User: What surface does this nanobody cover on its target, a lipoprotein SmpA/OmlA domain-containing protein from Nitrospiraceae?

Target: MDEFEAGIGQLTQDDLIRQFGYPQRLKKLPTGSEVWDYEFLAGNSRCVGYRVYFDENRRSQRWEPQGCRSDR

Starting nanobody: QVQLQESGGGLVQAGGSLRLSCAASGSSISNLGVGWYRQAPGKQREFVAISLILGTNVAGSVKGRFTISRDNAKNTVYLQMNSLEPEDTAVYYCNVYPSSSDYWGQGTQVTVSA

Structure prediction before any mutation:
């Protein structure tokens, strides 16, 4: 399990910002909550992207793979 | 228990470069994330860059100027800072991820003059 994935379910939005900075992208849902996209560059120029979903208390709830917007 | 020591700060003119070091002892960092953070006077500590096993991320404000790297054989993480701006003036700290405490070292001062 990757280090970032292990934090999902435990870290809040504030925790994520403190440890990993602001997401590369964020989107507000109609419910008022946010969906955050994080990208990490691997040593061989690969990009690992995560879309993170939050519960009502701004705690990370789950993640799914998200294509990186490399070159953009 | 891992102990971290920051070094490499100093006074530099805008446009200049510095390389910070985060030397670890007590435990290997090869299975840990190591991040750099900074705090300017009167501001909250902010994220600068992190090196995870899966890859790296840098704050948008320093993307393209700062590069994080690690040397597991020396148990050390580096922050290469290029094209420095006065706004980069701060005390720079490193810390491991995951961390079980909010304990921070003394950091290393970086001062960028116009």
């Amino acid at each position: 399990m990757d280090e970032f994935e292990a934090g999902i379910g435990q870290l809040t939005q504030d925790d994520l910002i403190r440890q990993f900075g602001y997401p590369q992208r964020l989107k507000k849902l109609p419910t008022g909550s946010e969906v955050w996209d994080y990208e990490f560059l691997a040593g061989n120029s690969r990009c690992v992207g995560y879309r993170v979903y939050f519960d009502e208390n701004r705690r990370s709830q789950r993640w799914e793979p998200q294509g990186c917007r490399s070159d953009r | 228990q891992v102990q971290l020591q920051e070094s490499g700060g100093g006074l530099v003119q805008a446009g200049g470069s510095l390389r910070l070091s985060c030397a670890a002892s007590g435990s290997s960092i090869s299975n840990l994330g190591v991040g750099w953070y900074r705090q300017a006077p009167g501001k909250q500590r902010e994220f600068v860059a992190i090196s995870l096993i899966l890859g790296t991320n840098v704050a948008g404000s320093v993307k393209g100027r700062f590069t994080i790297s690690r040397d597991n054989a020396k148990n050390t993480v580096y922050l290469q800072m290029n094209s420095l701006e006065p706004e980069d003036t701060a005390v720079y700290y490193c810390n491991v991820y995951p961390s079980s405490s909010d304990y921070w070292g003394q950091g290393t001062q970086v001062t960028v003059s116009a």

Advisor: It covers a hydrophobic patch around the target's helical Phe20 and strand residues Phe40 and Val48, bordered by acidic Asp2 and Glu3 and polar Gln19. All structures and binding effects here are inferred by computation rather than observed. Numbering is sequential along each chain, with no antibody scheme. Each step modifies the template, the best design so far.

User: What happens with T56F and Y97L together?

Advisor: In CDR2, Thr56 pairs backbones with target Leu41. In CDR3, Tyr97 lies against target Glu3, Leu11, Gln19 and Phe20, hydrogen-bonding to Glu3's backbone. The pair underperforms badly in silico. No reliable pose emerges, and neither change can be blamed alone.

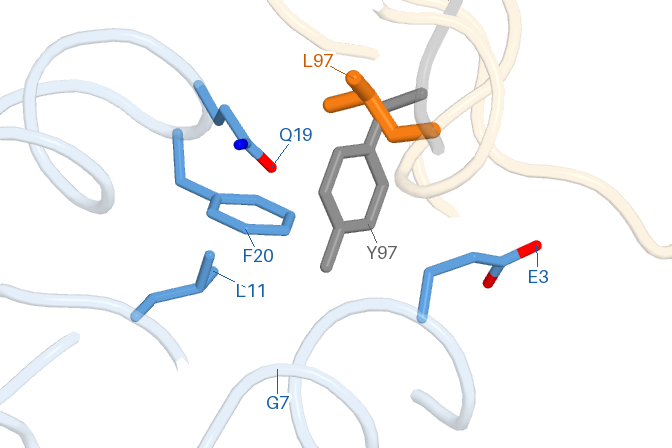
Y97L near target Glu3, Gln19 and Phe20, with the old side chain gray, the new one orange and target residues blue. These views use one predicted model apiece and draw its polar contacts as dashes; the text counts only contacts that most of the models share.

User: And L52I, in CDR2?

Advisor: Leu52 rests against target Glu3, Phe20 and Phe40. Isoleucine underperforms in silico, leaving the binder's placement uncertain. Branching nearer the backbone may fit this spot poorly.

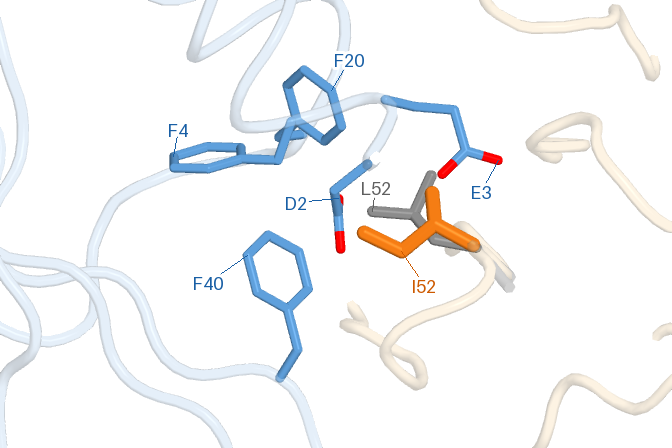
L52I beside target Glu3, Phe20 and Phe40.

User: What about D102N, in CDR3?

Advisor: Asp102 has no consistent target contact. In silico, the variant underperforms. It lacks a dependable pose, and the contacts don't explain why.

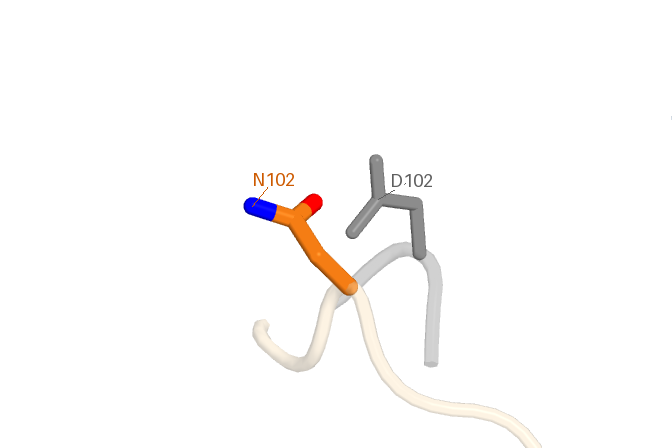
D102N, with no target residue near enough to draw.

User: How does L54I fare?

Advisor: Leu54, in CDR2, touches target Asp2, Phe40 and Val48. This step outperforms in silico and becomes the template. Isoleucine keeps those partners and adds target Tyr50, suggesting a closer fit to the hydrophobic strand surface.

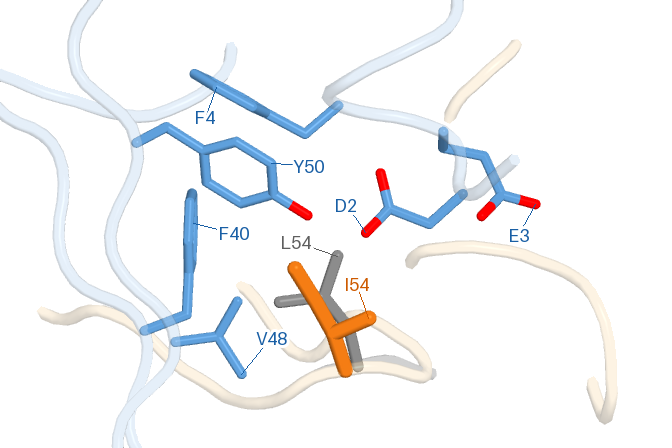
L54I among target Asp2, Phe40, Val48 and Tyr50.

User: And L32K, in CDR1?

Advisor: Leu32 only grazes target Glu3. The change underperforms in silico. Lysine also just brushes Glu3, so its charge apparently earns no salt bridge.

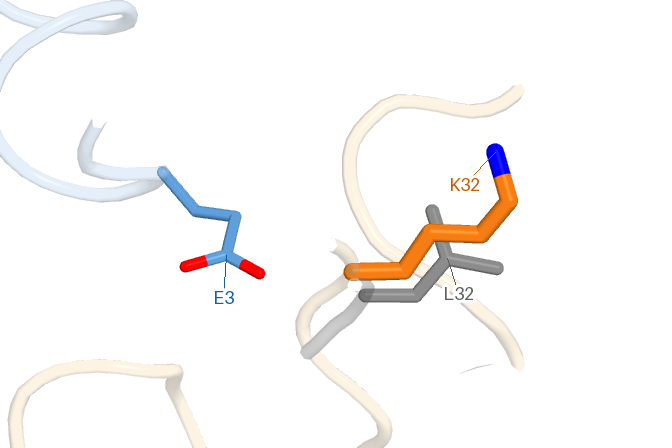
L32K near target Glu3.

User: What does I54F do?

Advisor: Ile54 sits against target Asp2, Phe40, Val48 and Tyr50. Phenylalanine underperforms it in silico, despite keeping those contacts and reaching target Phe4. Shape may matter more here than added bulk.

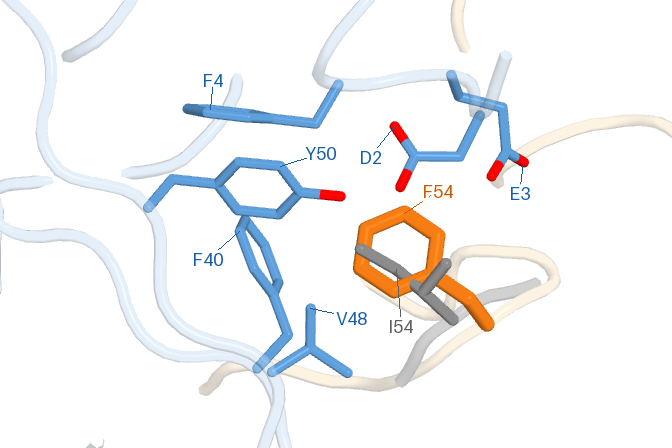
I54F among target Phe4, Phe40, Val48 and Tyr50.

User: What about I53S, next door?

Advisor: In this template, Ile53 scarcely meets target Glu3. Serine outperforms it in silico and is carried forward. It hydrogen-bonds to Glu3 through both backbone and side chain, and a hydroxyl probably suits that acidic neighbor better than a hydrocarbon does.

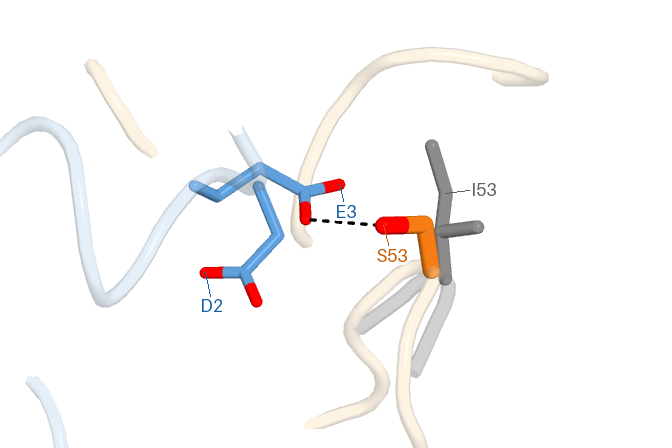
I53S beside target Asp2 and Glu3.

User: And L52W?

Advisor: Leu52 still contacts target Glu3, Phe20 and Phe40. Tryptophan underperforms by a wide margin in silico. It loses Phe40 and hydrogen-bonds to target Gln19's backbone. Binder Tyr37 shifts its bond from that backbone to target Arg18's, binder Phe47 leaves Gln19, and binder Ser53 loses its backbone bond to Glu3. The large ring seems to displace the interface.

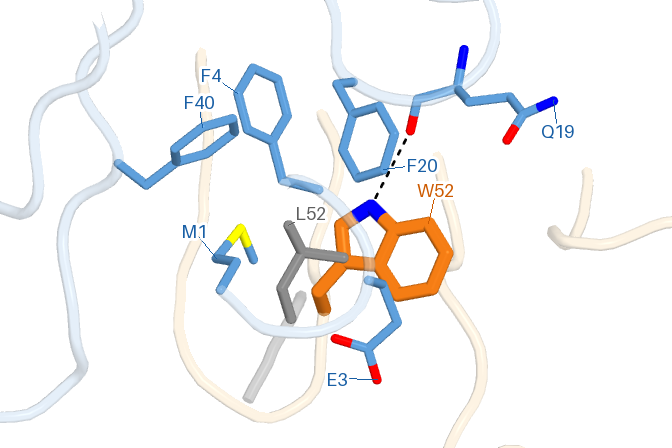
L52W among target Glu3, Gln19, Phe20 and Phe40.

User: How about L52F, replacing the same leucine against those same partners?

Advisor: In silico, it underperforms the template. Phenylalanine keeps leucine's contacts and adds target Asp2 and Phe4, while binder Asn57 gains a hydrogen bond to target Tyr22's backbone. Those gains don't explain the result, though the site may prefer leucine's shape.

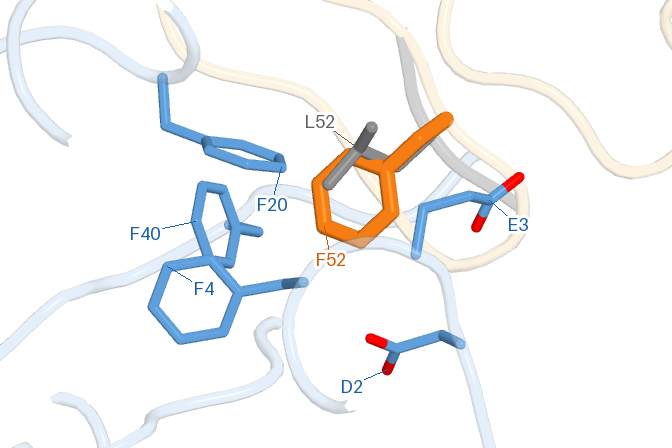
L52F among target Asp2, Phe4, Phe20 and Phe40.

User: What comes of G33N, in CDR1?

Advisor: Gly33 lightly touches target Glu3 here. Asparagine underperforms severely in silico, with no trustworthy pose. There may be little room for a side chain, or the loop may need glycine's flexibility.

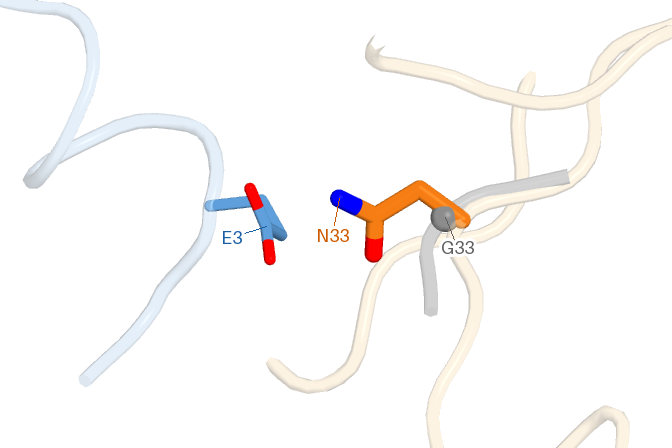
G33N near target Glu3.

User: And I50Y, in CDR2?

Advisor: Ile50 leans on target Phe20. The step underperforms heavily in silico and yields no clear binding arrangement. Tyrosine is plausibly too large for the space.

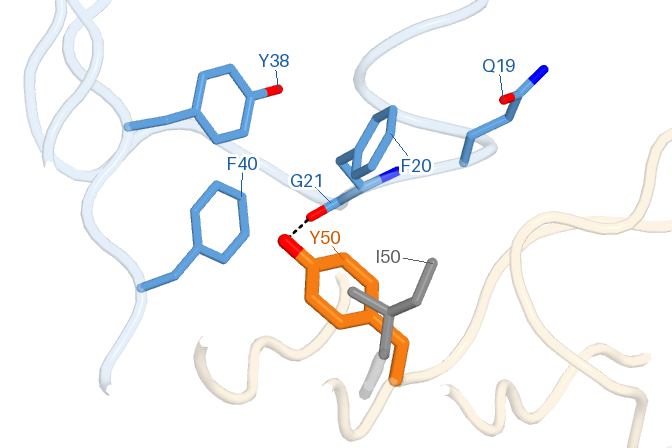
I50Y near target Phe20, Tyr38 and Phe40.

User: What if L32K comes with T56V?

Advisor: Leu32 grazes target Glu3, while Thr56 pairs backbones with target Leu41 and also bonds to it through its hydroxyl. Together the changes outperform in silico, and both enter the template. Lys32 still only skims Glu3, and Val56 keeps the backbone pairing. Binder Gly33 and Tyr37 gain hydrogen bonds to target Glu3 and Gln19, respectively, while binder Tyr97 leaves target Leu11. Valine's preference for extended backbones may help, but although L32K alone underperforms on an earlier template, no step isolates T56V.

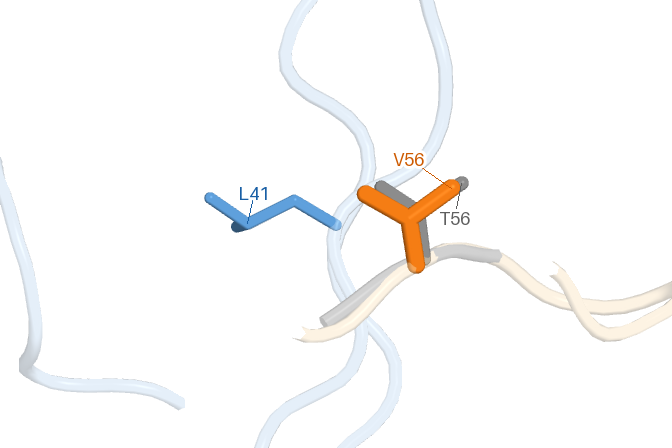
T56V beside target Leu41.

User: How does Y97K do?

Advisor: Tyr97 now lies against target Glu3, Gln19 and Phe20. The lysine variant outperforms in silico and takes over as template. Lys97 retains only Gln19, and the newly gained bonds from binder Gly33 and Tyr37 disappear, but binder Pro98 settles onto target Glu3, Ala6 and Gly7. Removing the ring may let CDR3 approach that helix.

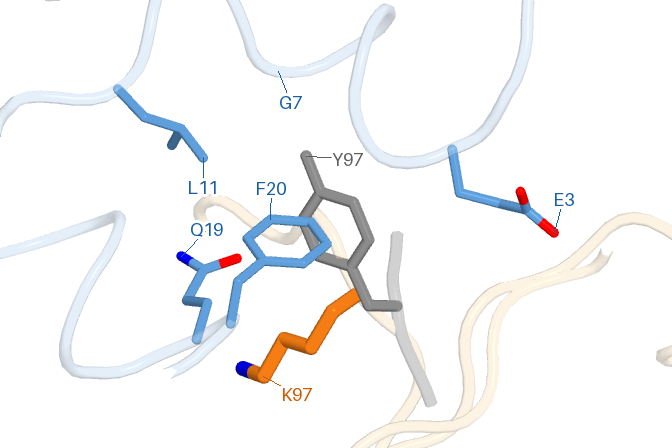
Y97K near target Glu3, Gly7, Gln19 and Phe20.

User: And N31H with G55S?

Advisor: Asn31 in CDR1 brushes target Glu3, and Gly55 in CDR2 skims target Phe40, Leu41 and Ala42. The combination underperforms in silico. His31 remains peripheral and Ser55 presses on Phe40, but binder Ile54 loses target Asp2, Phe40 and Val48. That loss may be the cost, though neither change is tested alone.

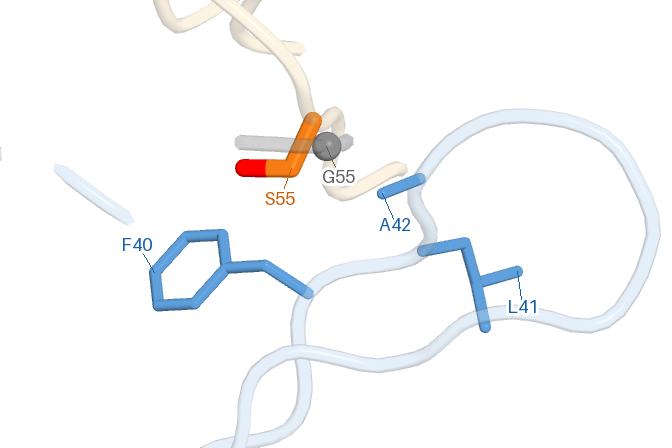
G55S beside target Phe40, Leu41 and Ala42.

User: What about L52V with S99Y?

Advisor: Leu52 touches target Glu3, Phe20 and Phe40, and the backbone of Ser99, in CDR3, hydrogen-bonds to target Gln19. In silico, this pair greatly underperforms. Both positions keep their partners, while binder Pro98 loses target Ala6. Valine may underfill its site or tyrosine may shift CDR3; the effects can't be separated.

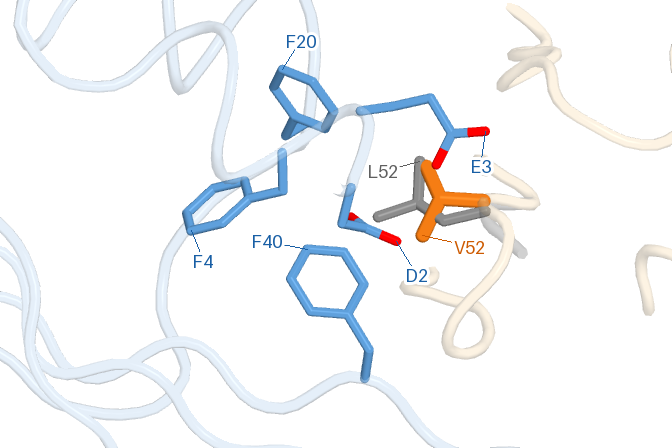
L52V beside target Glu3, Phe20 and Phe40.

User: And G55R?

Advisor: Gly55 makes only glancing contact with target Phe40, Leu41 and Ala42. Arginine underperforms sharply in silico. It forms a salt bridge with target Asp2 and lies on Phe40 and Val48, but binder Ile54 loses those very partners. A side chain here probably competes with its neighbor's packing.

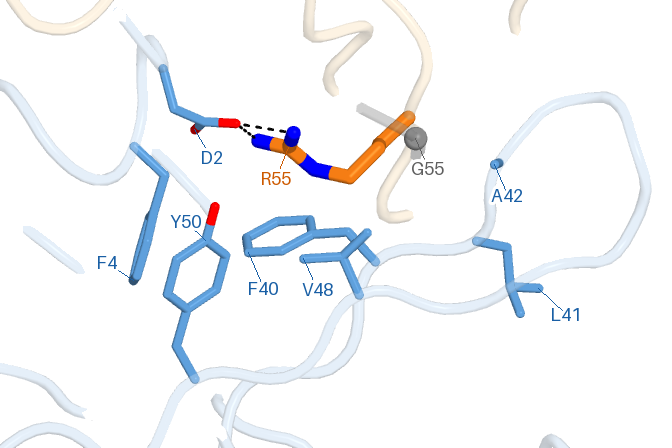
G55R among target Asp2, Phe40 and Val48.

User: Which design comes out best?

Advisor: The one carrying L32K, I53S, L54I, T56V and Y97K. It far outperforms the start in silico, and its interface is confidently predicted.

Final nanobody: QVQLQESGGGLVQAGGSLRLSCAASGSSISNKGVGWYRQAPGKQREFVAISLSIGVNVAGSVKGRFTISRDNAKNTVYLQMNSLEPEDTAVYYCNVKPSSSDYWGQGTQVTVSA

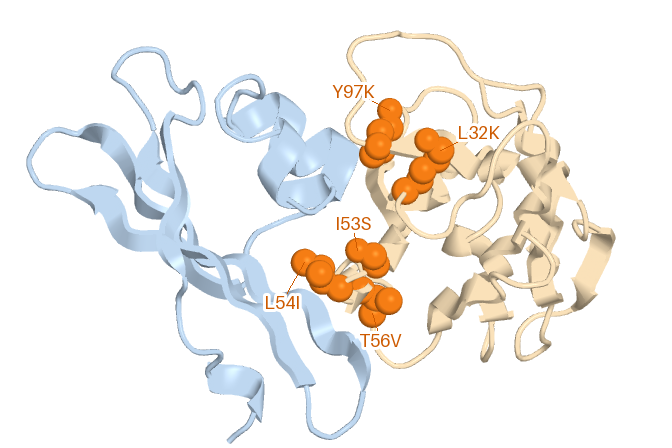
The final complex, with the target pale blue, the binder pale orange and side chains that differ from the start as orange spheres.

User: What does this target want from a binder?

Advisor: The predictions favor medium-sized aliphatic side chains over the target's aromatic patch: binder Ile50 on Phe20, Leu52 across Phe20 and Phe40, and Ile54 against Phe40, Val48 and Tyr50. Framework Tyr37 and Phe47 cover the target stretch from Gln19 to Gly21.

Around that core, they favor hydrogen bonds: a small hydroxyl at binder position 53 for target Glu3, Asn57's amide for target Gln24 and nearby backbone, and backbone bonds from binder Lys32, Val56 and Ser99 to target Glu3, Leu41 and Gln19, respectively. In CDR3, they prefer lysine to tyrosine at 97, with Pro98 against the target helix.

They disfavor aromatic rings at binder positions 50, 52 and 54, branching near the backbone at 52, and the tested replacements of Gly33 and Gly55. Even a new salt bridge can accompany weaker predicted binding when neighboring packing is lost.